Student: The target is a bacterial MerR family transcriptional regulator: MSRDTDTVLTAYVVESQTTITLGHLCRSCGVHAEWVQQLVAEGVLEPAAAGERERWAFSADSVPRVHTALRLQRDLGLNVSGVALALELMDEIRTLRRQLDAHQER

The starting minibinder is: MSAEEKIEKFLKEAAKAFKGDPEKKVKSKEKKKELLKEIKKIEKKPPEELDLEEALKLYQLAHRTGDPKKIKRARKALIKFLRNEIKKAAKN

Structure prediction before any mutation:
């Protein structure tokens, strides 16, 4: 009986291949594909599989990032280049917080 | 000027610069060549030596190339400028 092995392999596959299509990402976030394409062109969203837009795959972690981008656009009225800047500033803040937490434990 | 005031001024300036249509990618090879020359001119300075106007210009010029690697590099330079300005304000 290989149920435990199948469960472990399934969990491993899900964790290592947790990707969604462009269509799924757009439906999940309520955005148009063209807008997601702009985020990719800015380099703040990177498809796991390159190539033509129809074949793009994204990490499931892309969903919260696109949600954040959408809120920045709606709440601040930023164009995509301004949204990209804000996202990377937030990444930088996150990195600095992690460094401070590690420093305090020492 | 305090570090908080510098960040607030930057965010107001960035919001002003980034409301409306984004920079359009240049179409011709000749215009792209001139664009890359302008970018290279600014990049002669290390990122920490750029002033705000230069860092914003670099980001705007990078968008006109349509190259995600150049756009990302220019964005990181702008972020580096902000960190350096905060460090200077903290020393004073």
């Amino acid at each position: 009986m290989s149920r435990d092995t199948d469960t472990v392999l399934t969990a491993y596959v899900v964790e290592s291949q947790t990707t969604i299509t462009l269509g799924h990402l757009c439906r999940s976030c309520g955005v148009h594909a063209e807008w997601v394409q702009q985020l990719v062109a800015e380099g703040v969203l990177e498809p796991a599989a390159a190539g033509e837009r129809e074949r793009w795959a994204f990490s499931a972690d892309s969903v919260p990032r696109v949600h954040t981008a959408l809120r920045l656009q709606r709440d601040l009225g930023l164009n995509v280049s301004g949204v990209a800047l804000a996202l990377e500033l937030m990444d930088e803040i996150r990195t600095l917080r992690r460094q401070l937490d590690a420093h305090q434990e020492r | 000027m305090s570090a908080e005031e510098k960040i607030e001024k930057f965010l107001k300036e960035a919001a002003k610069a980034f409301k409306g249509d984004p920079e359009k990618k240049v179409k011709s090879k000749e215009k792209k060549k001139e664009l890359l020359k302008e970018i290279k001119k600014i990049e002669k300075k290390p990122p920490e030596e750029l002033d705000l106007e230069e860092a914003l210009k670099l980001y705007q010029l990078a968008h006109r190339t349509g190259d995600p690697k150049k756009i990302k590099r220019a964005r990181k330079a702008l972020i580096k400028f902000l960190r350096n300005e905060i460090k200077k304000a903290a020393k004073n």

Tutor: Every structure and outcome here is a computed view of the interface, with nothing measured in a lab.

Student: Is the binder mutation Ile86→Val neutral as far as binding goes?

Tutor: Yes, it's predicted to be neutral. Neither side chain makes lasting contact with the target from this spot on helix 4. The starting sequence remains our working design.

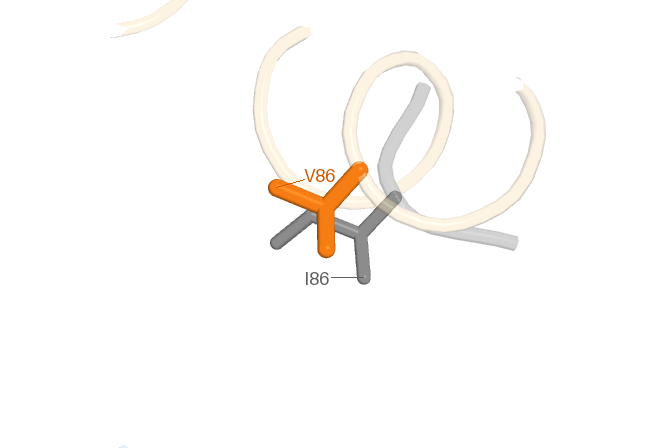
Ile86→Val, with the old side chain gray and the new one orange; target residues would be blue, but none is near enough to draw. The close-ups each come from a single predicted structure, whose polar contacts are dashed; the discussion ignores those that don't recur across predictions.

Student: What's the verdict on Ala15→Leu, in helix 1?

Tutor: Neutral, with predicted binding about the same. Alanine grazes the target's Leu78 and leucine rests against it, but the added contact brings no clear benefit. We keep alanine.

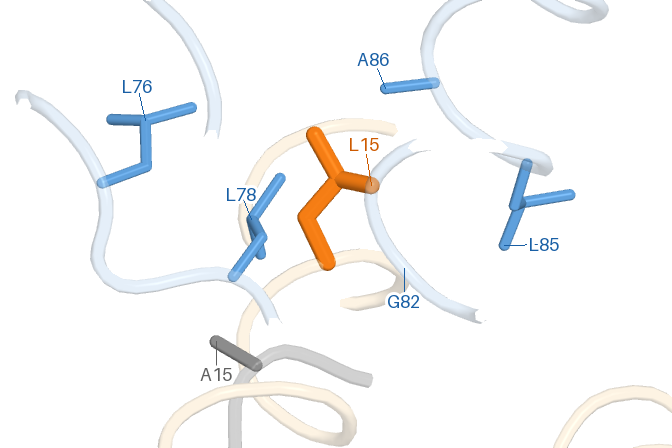
Ala15→Leu beside target Leu76, Leu78, Leu85 and Ala86.

Student: What is the expected outcome of Ile79→Lys?

Tutor: Probably diminished binding, so it's dropped. On helix 4, isoleucine lies against the target's Glu88, Leu89 and Glu92. Lysine might seem suited to the glutamates, but the mutant has no reliable placement, perhaps because Leu89 needs a nonpolar neighbor.

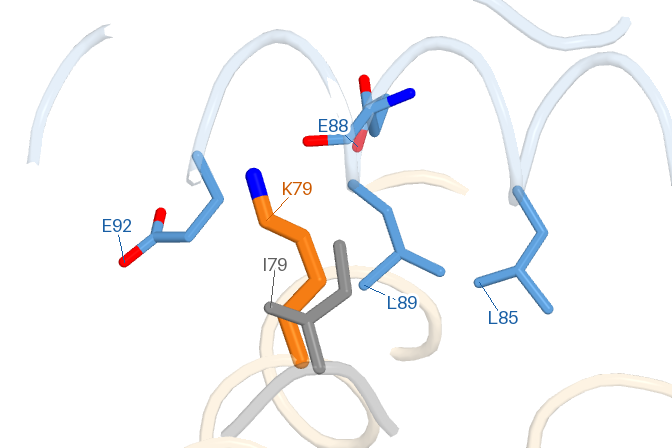
Ile79→Lys, laid onto the earlier design's pose, with target Leu85, Glu88, Leu89 and Glu92.

Student: Is Lys19→Met a neutral change?

Tutor: No, it's predicted to be detrimental, and lysine stays. This loop residue only skims the target's Leu76, Gly77 and Asn79, yet with methionine the binding arrangement becomes uncertain. Such faint contacts don't explain the loss.

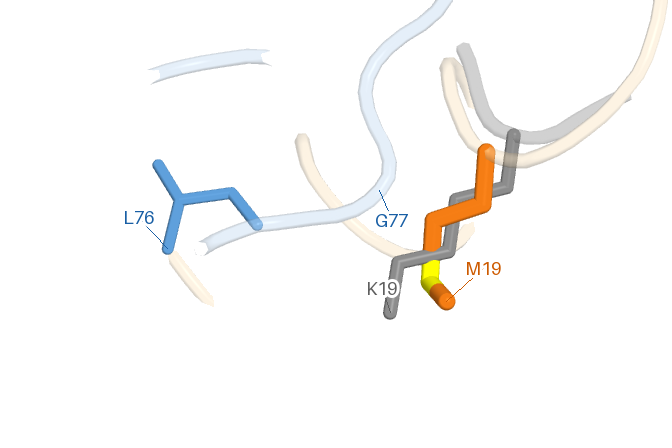
Lys19→Met near target Leu76 and Gly77.

Student: What's the verdict on Phe18→Gly with Pro68→Lys?

Tutor: Unfavorable, with weaker predicted binding and no trustworthy pose. Phe18, in helix 1, lies over the target's Ser81 and Gly82 and makes a backbone hydrogen bond with Asn79. Pro68, in helix 4, touches the target's Ala41. We can't divide the blame, and neither mutation is kept.

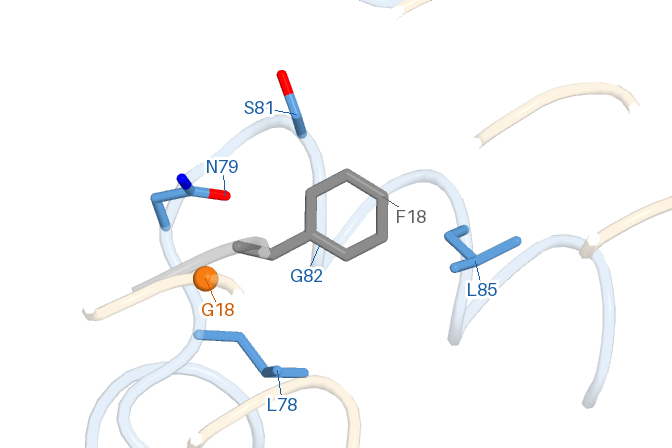
Phe18→Gly, one of the pair, with target Asn79, Ser81, Gly82 and Leu85.

Student: What should we expect from Asp21→Pro with Leu58→Ala?

Tutor: Probably improved binding, and this becomes the working design. Loop position 21 just brushes the target's Asn79 either way, and position 58, in helix 3, has no persistent target contact. Elsewhere, binder Leu11 now meets target Leu89, and binder His63 hydrogen-bonds to target Ser81. Proline may stiffen the loop, or alanine may let the helices resettle, but neither is isolated.

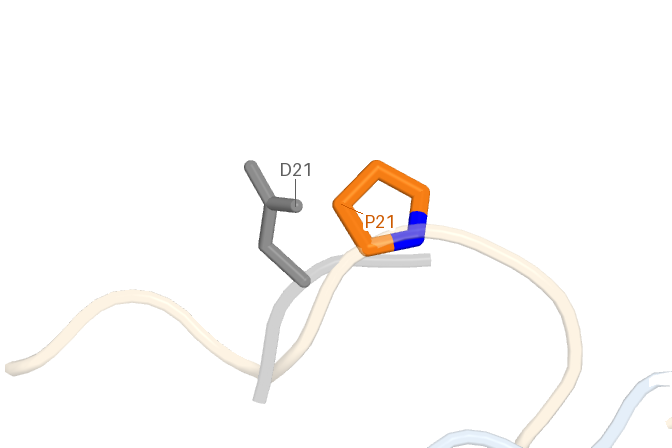
Asp21→Pro, one of the pair, with no target residue close enough to draw.

Student: Does Lys87→Leu leave binding unchanged?

Tutor: No, it's predicted to be beneficial, and we carry it forward. Near the end of helix 4, lysine hardly reaches the target's Leu96, whereas leucine nestles against it. Pairing two nonpolar side chains plausibly extends the hydrophobic interface.

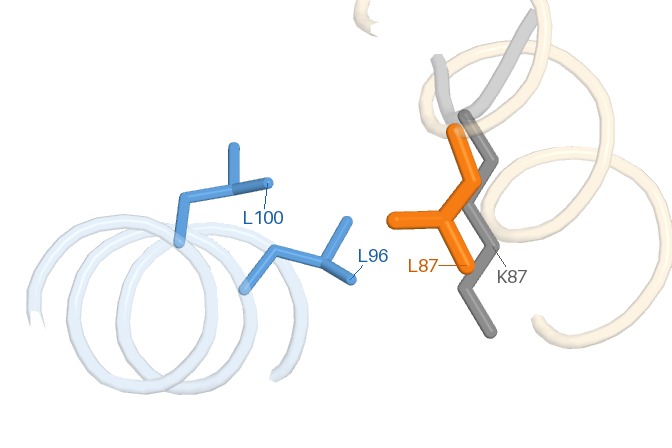
Lys87→Leu facing target Leu96 and Leu100.

Student: What's the verdict on Ala14→Lys with Ile71→Leu?

Tutor: Strongly unfavorable: predicted binding is much weaker, with no dependable pose, so both are discarded. Ala14, in helix 1, lightly touches the target's Leu85, and Ile71, in helix 4, its Glu42. A long, charged side chain beside Leu85 could be the trouble, but the altered branching at 71 could matter too.

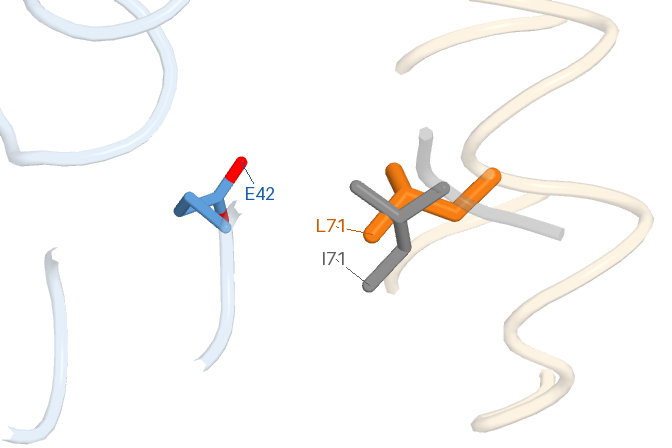
Ile71→Leu, one of the pair, next to target Glu42.

Student: What is the expected outcome of Pro68→Lys alone?

Tutor: Probably improved binding, and it joins the working design. Proline now only grazes the target's Ala41. Lysine leans on that residue, hydrogen-bonds to the Val40 backbone and forms a salt bridge with Glu46, while binder Lys72 gains contact with target Gly43. A positive charge seems to suit this acidic edge, which casts suspicion on Phe18→Gly in the earlier pair.

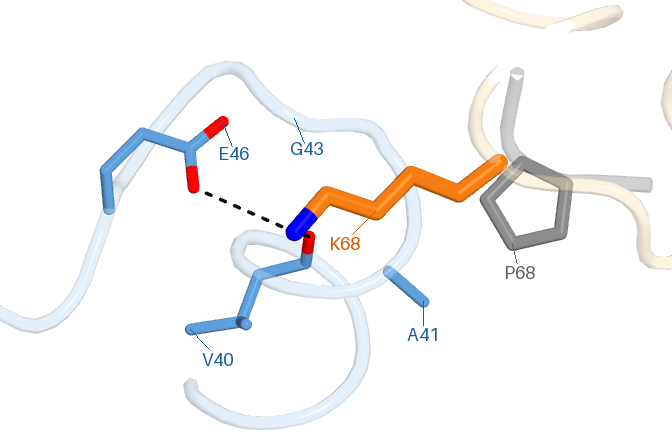
Pro68→Lys with target Val40, Ala41, Gly43 and Glu46.

Student: Is Ile71→Tyr neutral?

Tutor: No, it's detrimental in the prediction, so isoleucine stays. Tyrosine turns light contact with the target's Ala41 and Glu42 into firmer contact with Glu42. But despite gains farther away, binder His63 no longer rests on Glu42, and binder Lys68 loses its hold on Val40 and Ala41. The ring may crowd its neighbors.

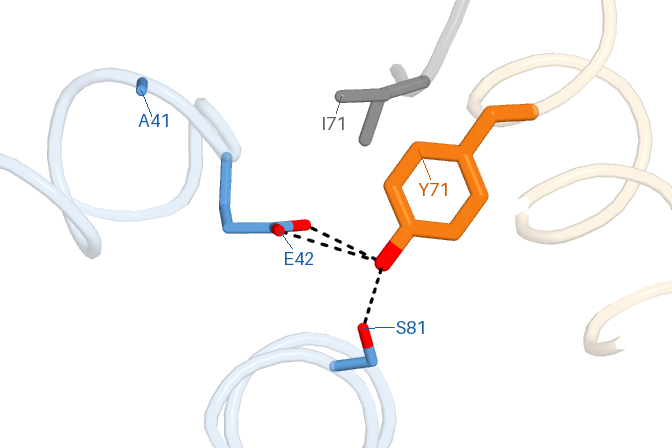
Ile71→Tyr with target Ala41, Glu42 and Ser81.

Student: What's the verdict on Phe18→Gly by itself?

Tutor: Very unfavorable, with far weaker predicted binding and no convincing placement. Glycine removes the ring covering the target's Ser81 and Gly82, and its flexibility may loosen the backbone that hydrogen-bonds to Asn79. We keep Phe18.

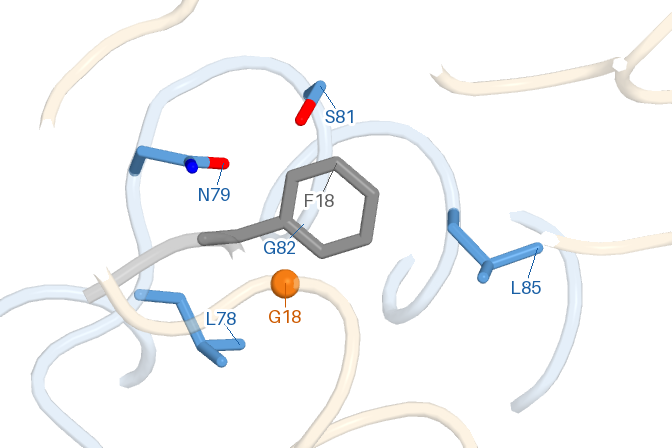
Phe18→Gly with target Leu78, Asn79, Ser81, Gly82 and Leu85.

Student: What should we expect from Tyr59→Met, in helix 3?

Tutor: Probably greatly diminished binding, so tyrosine stays. It sits against the target's Ser81 and Leu85 and hydrogen-bonds to the Ser81 backbone. Methionine has neither the flat ring nor the hydroxyl, which may be why no clear pose emerges.

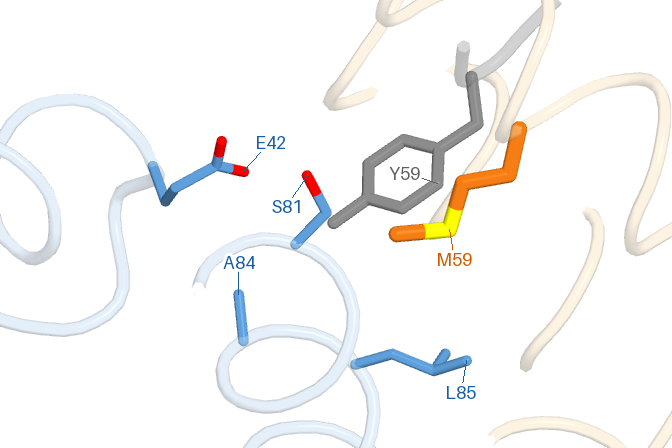
Tyr59→Met with target Glu42, Ser81, Ala84 and Leu85.

Student: Is His63→Val, on the same helix, a neutral change?

Tutor: Yes, it's computed as neutral, and isn't adopted. Histidine touches and hydrogen-bonds to the target's Glu42 and Ser81; valine only rests on Ser81. Binder Gly20 also loses its hydrogen bond to target Asn79, while binder Ile86 and Leu87 settle against target Leu96. Histidine's hydrogen bonds appear dispensable.

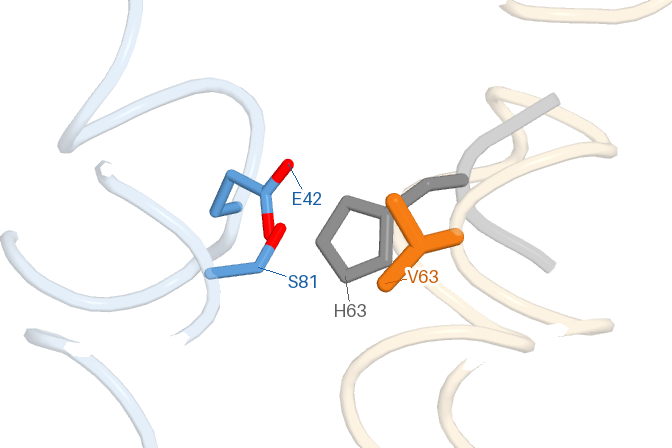
His63→Val beside target Glu42 and Ser81.

Student: What's the verdict on Phe18→Gly with Ile79→Val?

Tutor: Heavily unfavorable, with much weaker predicted binding and an uncertain pose, so neither is kept. Besides removing the ring, this shortens a side chain lying against the target's Leu85, Glu88, Leu89 and Glu92. Phe18→Gly alone does comparable damage, so we learn little about valine.

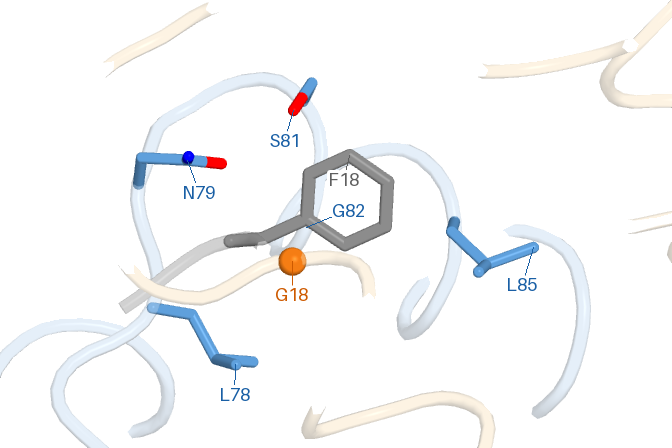
Phe18→Gly, paired here with Ile79→Val, near target Asn79, Ser81, Gly82 and Leu85.

Student: What is the expected outcome of His63→Phe?

Tutor: Probably sharply diminished binding, and it's dropped. Phenylalanine still contacts the target's Glu42 and Ser81, without the hydrogen bonds. Valine lacks them too and is tolerated, so the likelier problem is a bulky nonpolar ring in a tight, polar spot.

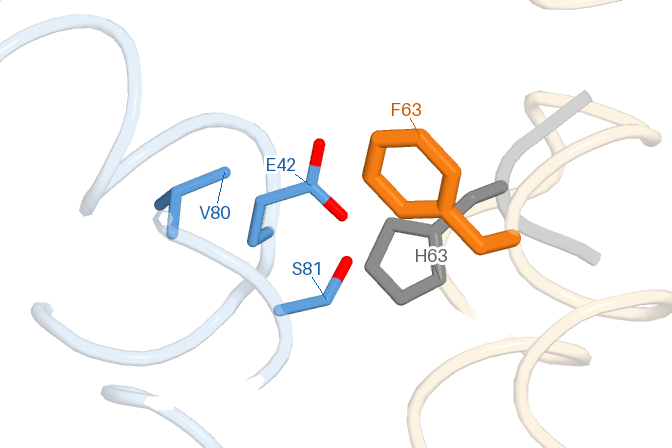
His63→Phe with target Glu42, Val80 and Ser81.

Student: Is Ala15→Leu with His63→Thr neutral?

Tutor: No, it's predicted to be beneficial, and both enter the working design. Alanine contacts only the target's Leu78, while leucine also reaches Leu85 and Ala86. Threonine gives up histidine's hydrogen bonds and just skims Glu42 and Ser81. Binder Pro22, Lys68 and Leu87 gain contact with target Asn79, Gly43 and Leu96 respectively, though Lys68 loses its bond to Val40. The smaller residue may let leucine seat better, but leucine was neutral in an earlier design and threonine is untested alone, so the credit stays with the pair.

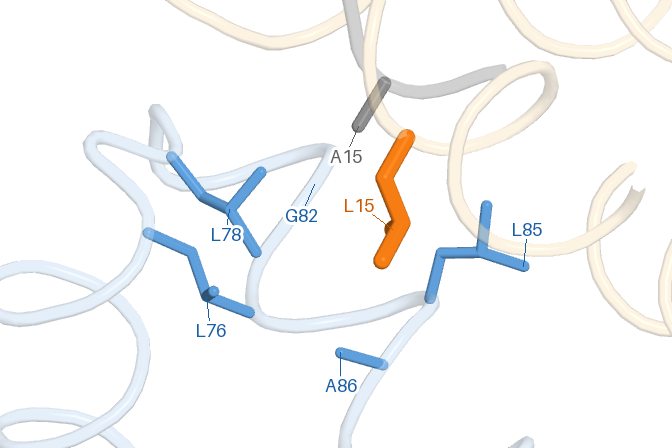
Ala15→Leu, one of the pair, with target Leu78, Gly82, Leu85 and Ala86.

Student: What's the verdict on Phe18→Gly in this working design?

Tutor: Very unfavorable, with far weaker predicted binding, so Phe18 stays. The backbone hydrogen bonds to the target's Asn79 survive, but the contacts with Ser81, Gly82 and Leu85 vanish, and binder Pro22 slips off Asn79. That suggests the ring itself matters.

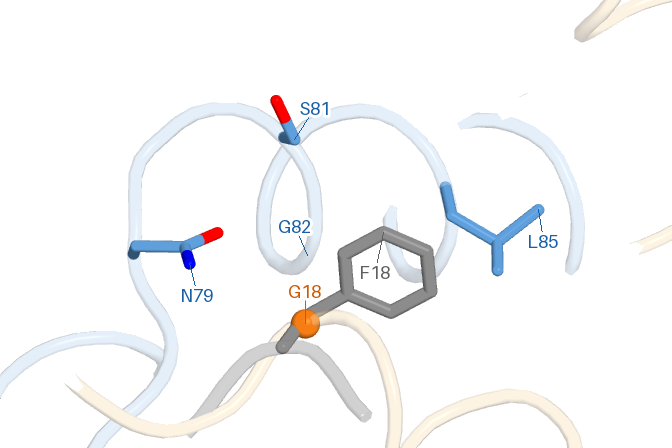
Phe18→Gly with target Asn79, Ser81, Gly82 and Leu85.

Student: What should we expect from Phe18→Gly with Leu82→Phe?

Tutor: Probably diminished binding, so we keep neither. Glycine again retains only the bonds to the target's Asn79. On helix 4, Leu82 touches target Leu89, while phenylalanine also reaches Glu92, Ile93 and Leu96. Binder Glu4 gains a salt bridge with target Arg97 and binder Ile7 meets target Ile93, though binder Ile79 leaves target Leu85. The loss is milder than with Phe18→Gly alone, so the new ring may partly compensate.

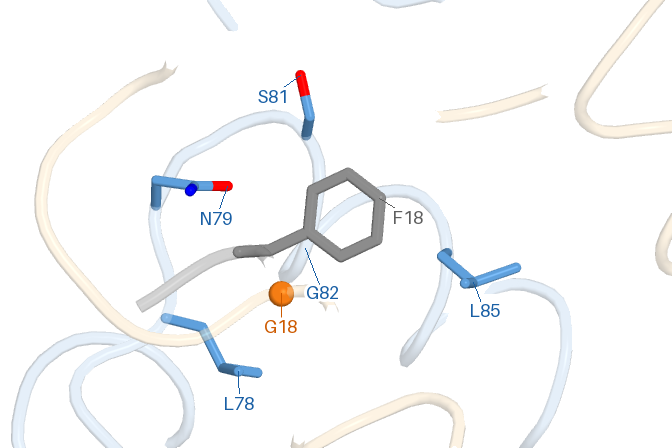
Phe18→Gly, paired here with Leu82→Phe, near target Asn79, Ser81, Gly82 and Leu85.

Student: Which design comes out best overall?

Tutor: The one carrying Ala15→Leu, Asp21→Pro, Leu58→Ala, His63→Thr, Pro68→Lys and Lys87→Leu. It is predicted to bind far better than the start, with a confidently modelled interface: MSAEEKIEKFLKEALKAFKGPPEKKVKSKEKKKELLKEIKKIEKKPPEELDLEEALKAYQLATRTGDKKKIKRARKALIKFLRNEILKAAKN

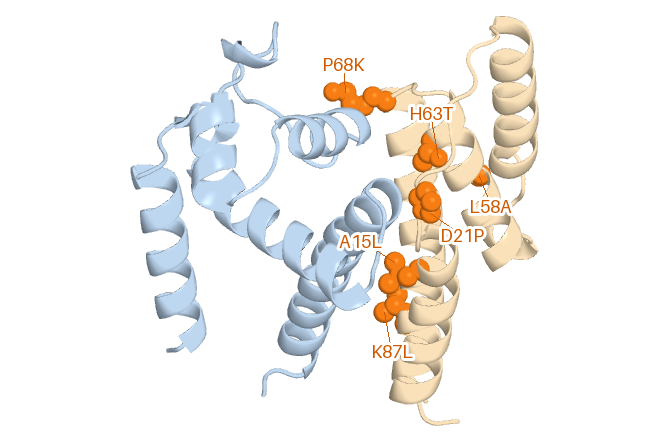
The whole final complex, with the target pale blue, the binder pale orange and the side chains that differ from the start as orange spheres.

Student: So what does this target want from a binder?

Tutor: The predictions favor aromatic side chains at binder positions 18 and 59, covering the target's Ser81 and Leu85. Tyr59 adds hydrogen bonds to target Glu42 and Ser81, and the backbone at 18 and 20 bonds to target Asn79. They favor nonpolar residues along the target's leucine-rich face, with binder Leu15 against Leu78 and Leu85, Ile79 against Leu85, and Leu87 against Leu96.

Positive charges suit the acidic rim: binder Lys68 and Lys72 pair with target Glu46, Arg75 with Glu42 and Glu88, and Arg83 with Glu92, though only Lys68 is tested by mutation. Position 63 accepts small side chains, and the best design pairs threonine there with Leu15 and keeps Pro21 with Ala58.

The predictions argue against removing the rings at 18 or 59, adding phenylalanine at 63 or tyrosine at 71, and putting lysine at 79 or methionine at 19.